# Side-chain substitutions in a minibinder against a Pseudomonas DUF1493 protein

A polar, loop-rich surface poses a difficult chemical problem: its charges and exposed backbone groups are already well served by water, and a binder must offer partners at the right distance and angle. The site considered here, on a DUF1493 domain-containing protein from Pseudomonas, places acidic and basic side chains close together. All structures and binding outcomes below come from a structure prediction model, and none is measured in an assay.

Target sequence: MKLATDLPDTPALRELLQLLHEEIGLPEHKTVSLKTSINLDLGCNGRDAQQLMEALEERFGLTLEDYDAYRYFQPAGHDPHLKRSAKGRESKVPLTIGMLYAAIVAQHWDTDSLEA

Starting binder, 63 residues: HEIYEKLKERIERLSPKGLSYKELRKEFNQIIDYLEYKGIISDEEMYDLIQEVQDEVEAALAQ

Backbone model:
């Protein structure tokens, strides 16, 4: 795992990165930064995305009242070739590691603030 | 092409062993990341394959 030099060296971020590695796996050959999107750059979707957000809420005590999974994650399709080729990555808003970290620090999800 | 067939064979092998889909997806995604790193596939192809692997794993587990 390669980490960008601008990553904060805080316990909260270390725990977040550990959670990401446990739940979805961090790429061995990519540089990971606060601008890395877990949905668009790392391809997290479907059940993995659901489990990740549940684990985030549980591990950090994060309140997800304003969180809309459909805004960020594609569902797993039964016929993925038709659905995915039609939509691509551009149908979803990037969900970055920086947004996850900011939500943890704030202890709640506020879509407008996180995407600003 | 051969890469996709190898991934399918691995899914079939793991399905009878009861491994979690999380473990399956993580292993396949590391293979795909390596292929993009070596220049064998593009970034767009990497993303598409990650989506296809997720769908195949979930379909196999839904049985």
């Amino acid at each position: 795992m390669k980490l960008a030099t601008d990553l904060p060296d805080t316990p909260a971020l270390r725990e977040l990165l550990q959670l990401l590695h446990e739940e979805i796996g961090l790429p061995e050959h990519k540089t990971v930064s606060l601008k890395t999107s877990i949905n668009l750059d790392l391809g997290c979707n479907g059940r993995d995305a659901q489990q990740l957000m549940e684990a985030l809420e549980e591990r950090f005590g994060l309140t997800l009242e304003d969180y809309d999974a459909y805004r960020y994650f594609q569902p797993a399709g039964h016929d993925p070739h038709l659905k995915r080729s039609a939509k691509g990555r551009e149908s979803k808003v990037p969900l970055t590691i920086g947004m996850l970290y900011a939500a943890i620090v704030a202890q709640h999800w506020d879509t407008d603030s996180l995407e600003a | 092409h051969e890469i996709y067939e190898k991934l399918k064979e691995r899914i079939e092998r793991l399905s009878p062993k009861g491994l979690s889909y999380k473990e399956l997806r993580k292993e396949f995604n590391q293979i795909i990341d390596y292929l993009e790193y070596k220049g064998i596939i593009s970034d767009e192809e990497m993303y598409d394959l990650i989506q296809e692997v997720q769908d195949e794993v979930e379909a196999a587990l839904a049985q």

Binder helix 2 lies along the target stretch from His21 to Lys30 and also reaches Arg47 and Asp48. Helix 3 faces target Gly43, Asn45, Arg84 and Arg89. Each round modifies the best design so far, called the reference, and is compared with it. Substitutions always refer to the binder.

## Helix 3 and its surroundings

Round 1 combines P16A, E44D and Q54R, and the result is a better predicted binder. Binder Glu44 only grazes target Arg89, whereas the shorter Asp44 forms a salt bridge with it and rests against Ala86. Arg54 keeps the contact that Gln54 makes with target Asn45 and extends to Asp48, though it also approaches the like-charged Arg84. Position 16 has no persistent target contact with either side chain. Elsewhere, binder Tyr47 and Asp48 engage target Ala86, while a few contacts lapse, including that of Lys22 with target Glu23. Better charge pairing plausibly helps, but no single substitution can be credited. This variant becomes the reference.

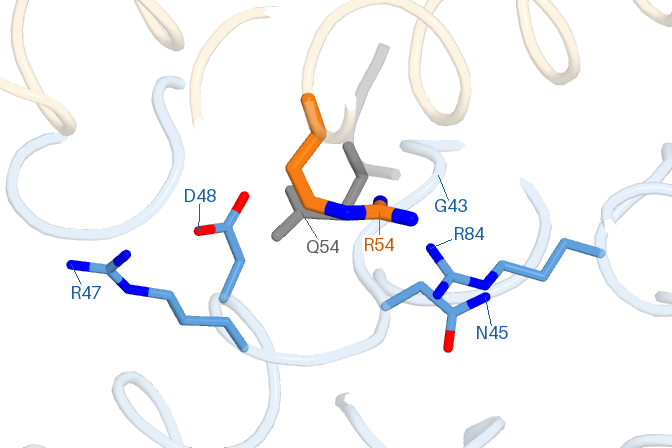
Q54R near target Asn45, Asp48 and Arg84, with the old side chain gray, the new one orange and target residues blue. Throughout, dashed lines are the polar contacts of just the one model drawn; some don't hold up in repeat predictions, and the text doesn't count them.

In round 2, V53G and V57I give a much poorer predicted binder, which the model cannot place reliably. Neither valine has a lasting contact with the target, so contacts do not explain the result. Glycine favors helices poorly and may destabilize helix 3.

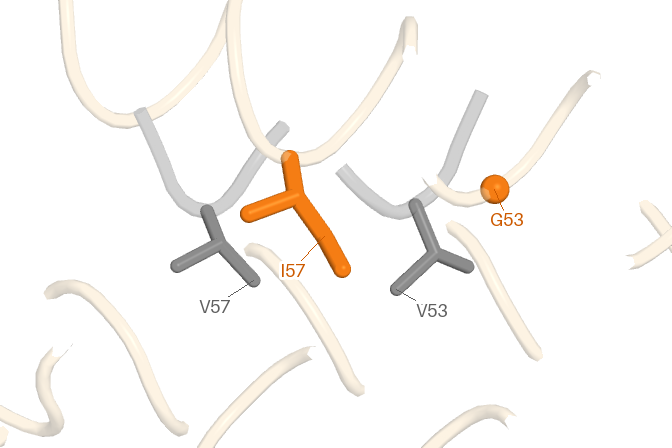
V53G and V57I, with no target residue close enough to be drawn.

## The charged residues around target Asp48 and Lys30

The R25K, E36N and D44Q substitutions of round 3 are expected to reduce affinity sharply. In the reference, binder Arg25 forms a salt bridge with target Asp48 and a hydrogen bond to the Glu23 backbone, while Glu36 and Asp44 pair with target Lys30 and Arg89. The amides remove those negative charges, and lysine lacks arginine's broad hydrogen-bonding group. These changes could each contribute, but no dependable complex emerges to distinguish them.

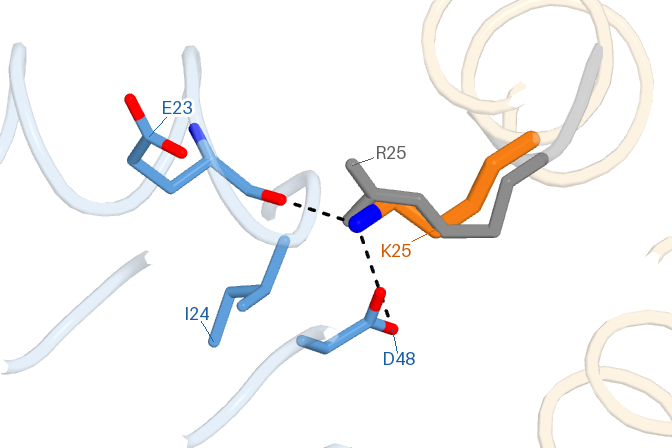
R25K beside target Glu23, Ile24 and Asp48.

With D33N and R54H in round 4, the modelled interface deteriorates. Binder Asp33 accepts hydrogen bonds from the backbone of target Glu28 and His29 and forms a salt bridge with Lys30. Neutral Asn33 still touches Pro27 and hydrogen-bonds to Lys30, but loses the backbone bonds and the charge pair. His54 only brushes target Gly43 and Asp48. Both positions appear less well anchored.

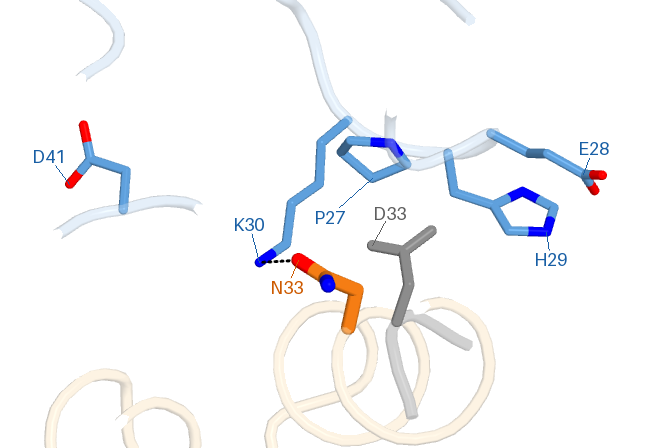
D33N against target Pro27, Glu28, His29 and Lys30.

Round 5 introduces R25D and Q51R, yielding a far poorer predicted binder with no trustworthy placement. Aspartate at position 25 would face target Asp48 with the same charge. Binder Gln51 hydrogen-bonds to target Asn45 and the Gly43 backbone, an arrangement that the longer arginine may be unable to reproduce.

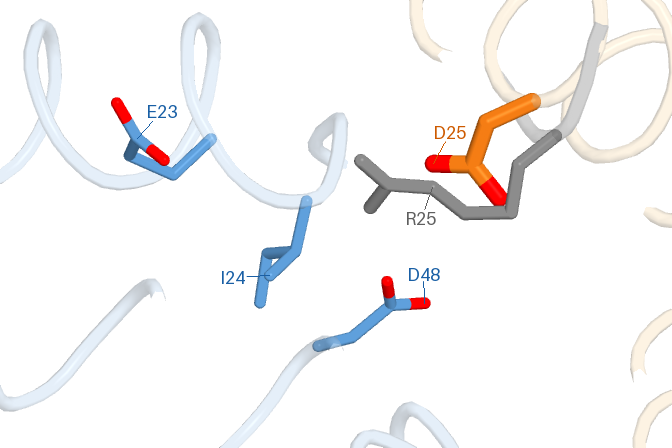
R25D near target Glu23, Ile24 and Asp48, with the variant laid onto the reference pose.

For R25Y, D43E and R54F in round 6, the modelled interface deteriorates severely and the binding geometry becomes uncertain. Aromatic rings replace both binder arginines that touch target Asp48, presumably leaving its carboxylate poorly compensated. Glu43 retains the charge with which Asp43 pairs with target Arg89, but alters its reach.

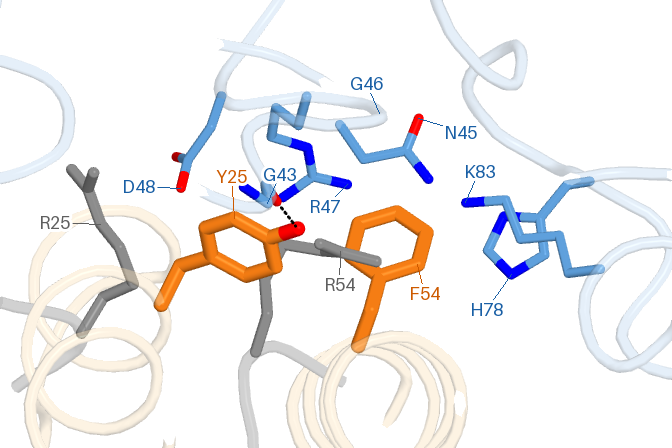
R54F and R25Y, with target residues including Asn45, Arg47, Asp48 and His78.

Round 7 pairs Y21R with R54E and is expected to reduce affinity greatly. Binder Tyr21 lies against target Arg47 and hydrogen-bonds to Asp48. An arginine here could be repelled by Arg47, and Glu54 would bring negative charge toward Asp48. Both explanations are tentative, since the model finds no convincing complex.

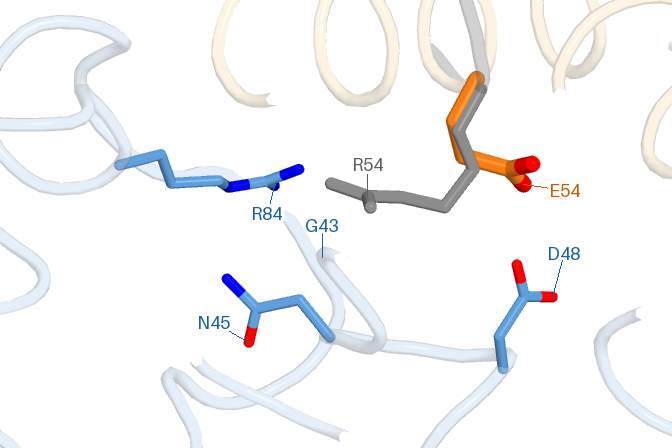
R54E near target Asn45, Asp48 and Arg84, with the variant superposed on the reference pose.

Y21L and Y37E, in round 8, make a much poorer predicted binder whose position is unresolved. Leucine cannot supply the hydrogen bond from binder Tyr21 to target Asp48, and glutamate removes the ring that Tyr37 sets against target His29. The loss of flat aromatic surface at either position may matter.

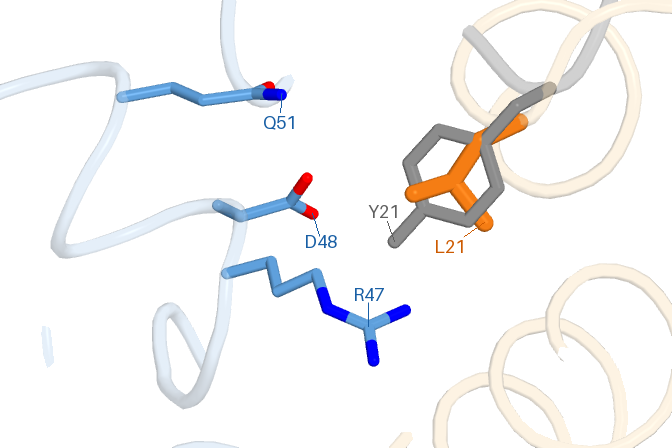
Y21L beside target Arg47, Asp48 and Gln51.

Round 9, comprising R25M, D43L and D55E, is expected to reduce affinity. Each position loses a salt bridge: Met25 scarcely reaches target Asp48, Leu43 touches Arg89 without balancing its charge, and Glu55 no longer holds Arg84. Binder Asp33 also loses its hydrogen bonds to target Glu28 and His29. New contacts from binder Tyr47 and Gln51 to target Asn45 apparently do not compensate. The round 1 design remains the reference.

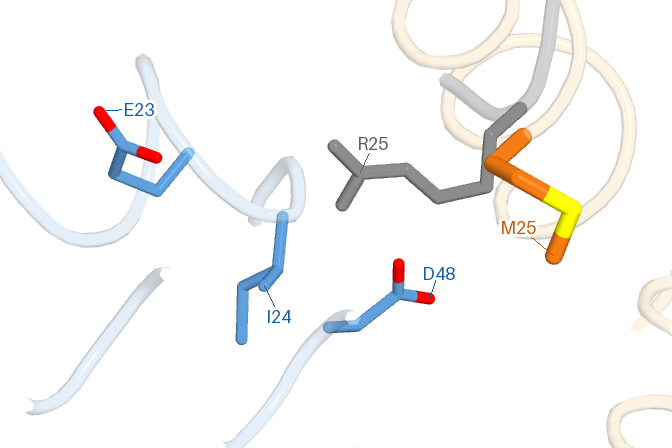
R25M near target Glu23, Ile24 and Asp48.

## The target's His29 loop and Asn45 region

In round 10, S15A and Y34E are introduced and the modelled interface improves. Binder Tyr34 leans on target His29, whereas Glu34 hydrogen-bonds to it, as Asp33 gives up its own bond to that side chain. Glu34 also sits near the like-charged target Glu28, so the contacts offer a mixed explanation. Position 15 has no regular contact before or after, and alanine might help by favoring helix 1. Both substitutions are carried into the new reference.

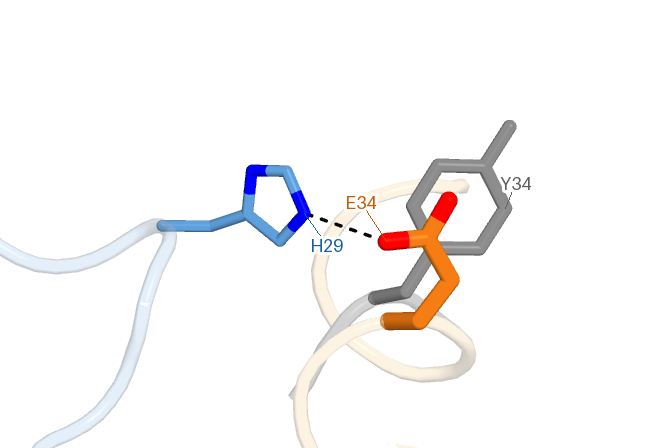
Y34E next to target His29.

Round 11 tests Y37Q and Q51E, which produce a far poorer predicted binder without a reliable binding mode. The ring of binder Tyr37 is again withdrawn from target His29. Glu51 matches glutamine in size but lacks its amide hydrogens, so it could not donate a hydrogen bond to the backbone carbonyl of target Gly43.

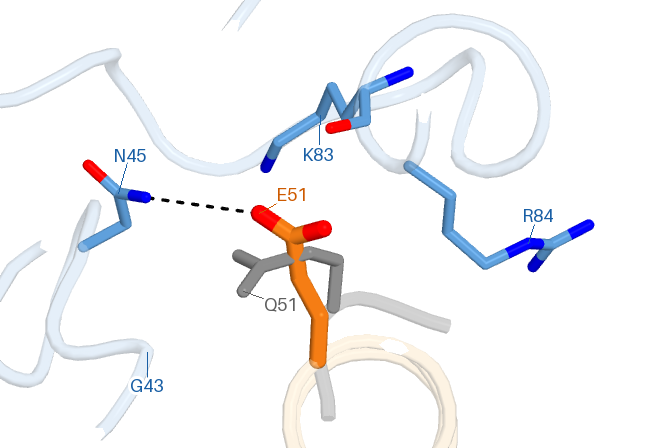
Q51E among target Gly43, Asn45, Lys83 and Arg84.

The combination of Y21R, D33F and R54Q in round 12 gives a poorer predicted binder. Binder Arg21 leaves target Arg47 and Asp48 and only skims Gln51. Phe33 lies against target Gly25, Leu26, Pro27 and Leu42, but forfeits the backbone hydrogen bonds and the Lys30 salt bridge. Gln54 hydrogen-bonds to target Asn45, Asp48 and the Arg47 backbone. The added contacts seem not to repay the losses. Because this complex remains defined, Y21R alone is unlikely to explain the uncertain placement in round 7.

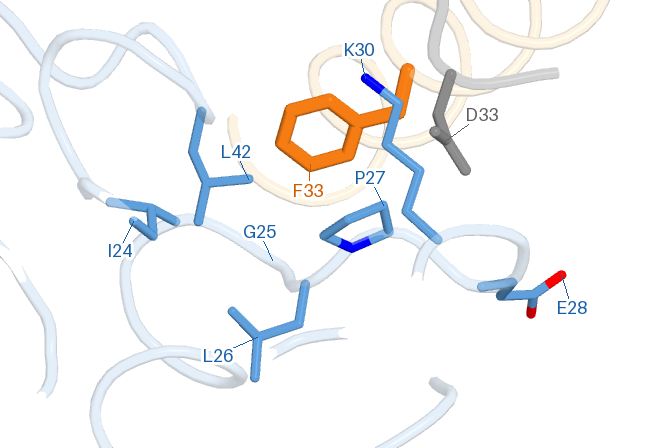
D33F near target Gly25, Leu26, Pro27, Lys30 and Leu42.

Round 13 brings Y21D, K26E and E58D, and the modelled interface deteriorates so markedly that no placement is credible. Binder Lys26 hydrogen-bonds to the target His21 backbone and lies against Glu22; glutamate would remove the donor and oppose that acid. Asp21 would similarly confront target Asp48, and Asp58 may fall short of Arg47, which Glu58 touches.

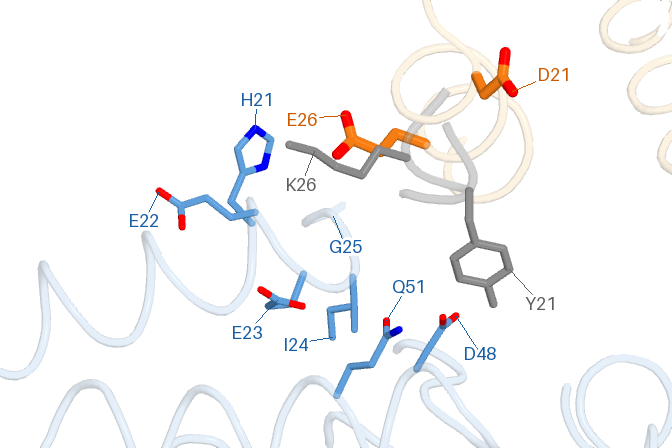
K26E and Y21D, with target residues including His21, Glu22, Glu23 and Asp48.

Q30E and D33E, in round 14, are expected to reduce affinity substantially and leave the binder's position in doubt. Binder Gln30 hydrogen-bonds to target Glu28, which Glu30 would probably repel. Glu33 keeps the charge of Asp33, but its extra methylene may displace the carboxylate from the loop backbone.

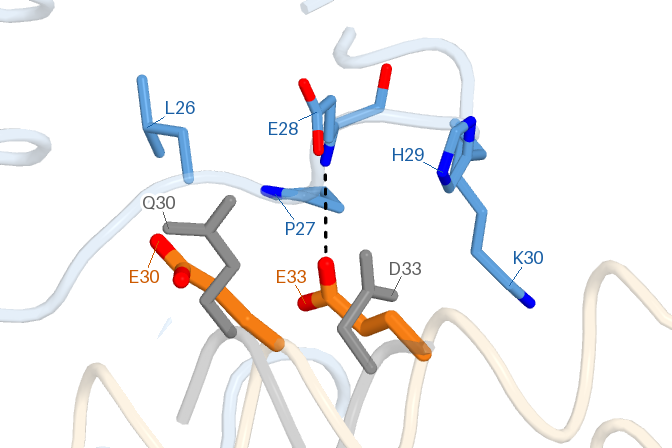
D33E and Q30E along the target loop from Leu26 to Lys30.

## The charged flanks and binder helix 1

Round 15 combines E36S, R54K and D55E, and the variant is a much poorer predicted binder that cannot be positioned with confidence. Ser36 cannot keep the salt bridge to target Lys30, and Lys54 may not reproduce arginine's contacts with Asn45 and Asp48. Glu55 already fails to hold target Arg84 in round 9, although that complex stays defined, suggesting that the other substitutions contribute here.

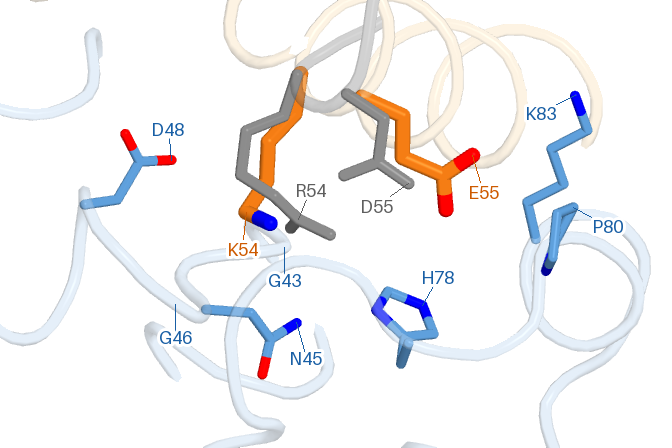
R54K and D55E, with target residues including Asn45, Asp48, His78 and Lys83.

In round 16, E2R and L14D are expected to enhance affinity greatly. Both lie in helix 1, and neither position makes sustained target contact before or after. Binder Tyr47 gains hydrogen bonds to target Asn45 and Gln74 and nestles against the latter. Meanwhile, Glu34 loses its bond to target His29, and Arg54 loosens its side-on contact with Asn45. An indirect effect on the binder's fold or orientation is possible, but the contacts do not establish the cause. Both substitutions are retained.

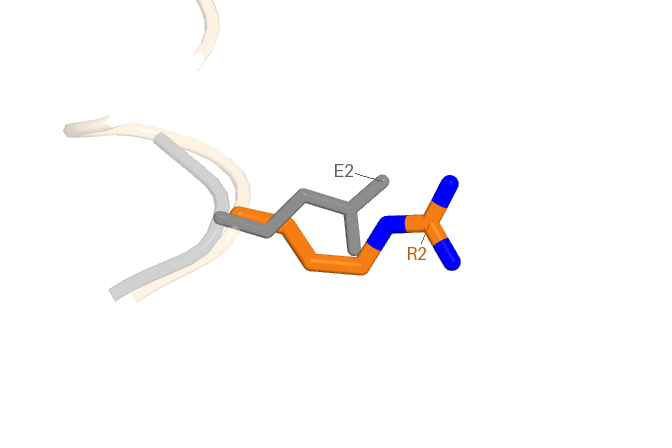
E2R, with no target residue near enough to be shown.

## The assembled interface

The round 16 design is the best overall, a far better predicted binder than the start, with a confidently modelled interface. It carries E2R, L14D, S15A, P16A, Y34E, E44D and Q54R.

Final binder: HRIYEKLKERIERDAAKGLSYKELRKEFNQIIDELEYKGIISDDEMYDLIQEVRDEVEAALAQ

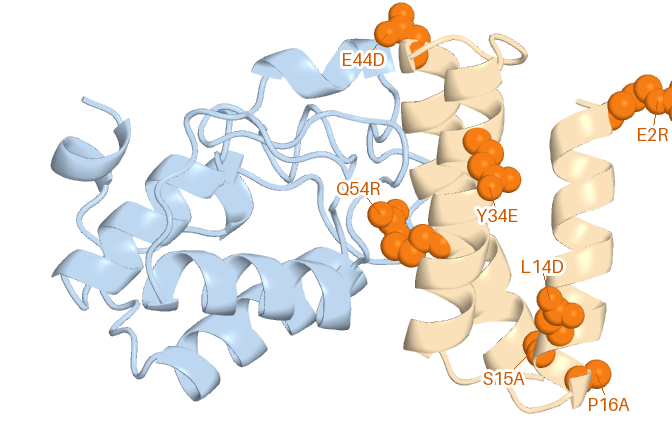
The whole final complex, with the target pale blue, the binder pale orange and side chains that differ from the start as orange spheres.

Since every round changes several residues, preferences at individual positions are inferences. On helix 2, the predictions favor Arg25 and Tyr21 at target Asp48, a basic hydrogen-bond donor such as Lys26 near Glu22, and the Tyr37 ring against His29. A short carboxylate at position 33 serves both the loop backbone and target Lys30, which also pairs with binder Glu36.

On helix 3, they favor Asp43 and Asp44 at target Arg89, Asp55 at Arg84, the Gln51 amide at Gly43 and Asn45, and Arg54 reaching toward Asp48. Binder Tyr47, never substituted, combines broad ring contact with hydrogen bonds to target Asn45 and Gln74.

The predictions argue against acids facing target Glu22 or Asp48, hydrophobic replacements for salt-bridging residues, and glycine within helix 3. Even charge-preserving exchanges warrant caution at these polar contacts, while positions away from the interface, notably in helix 1, remain worth exploring.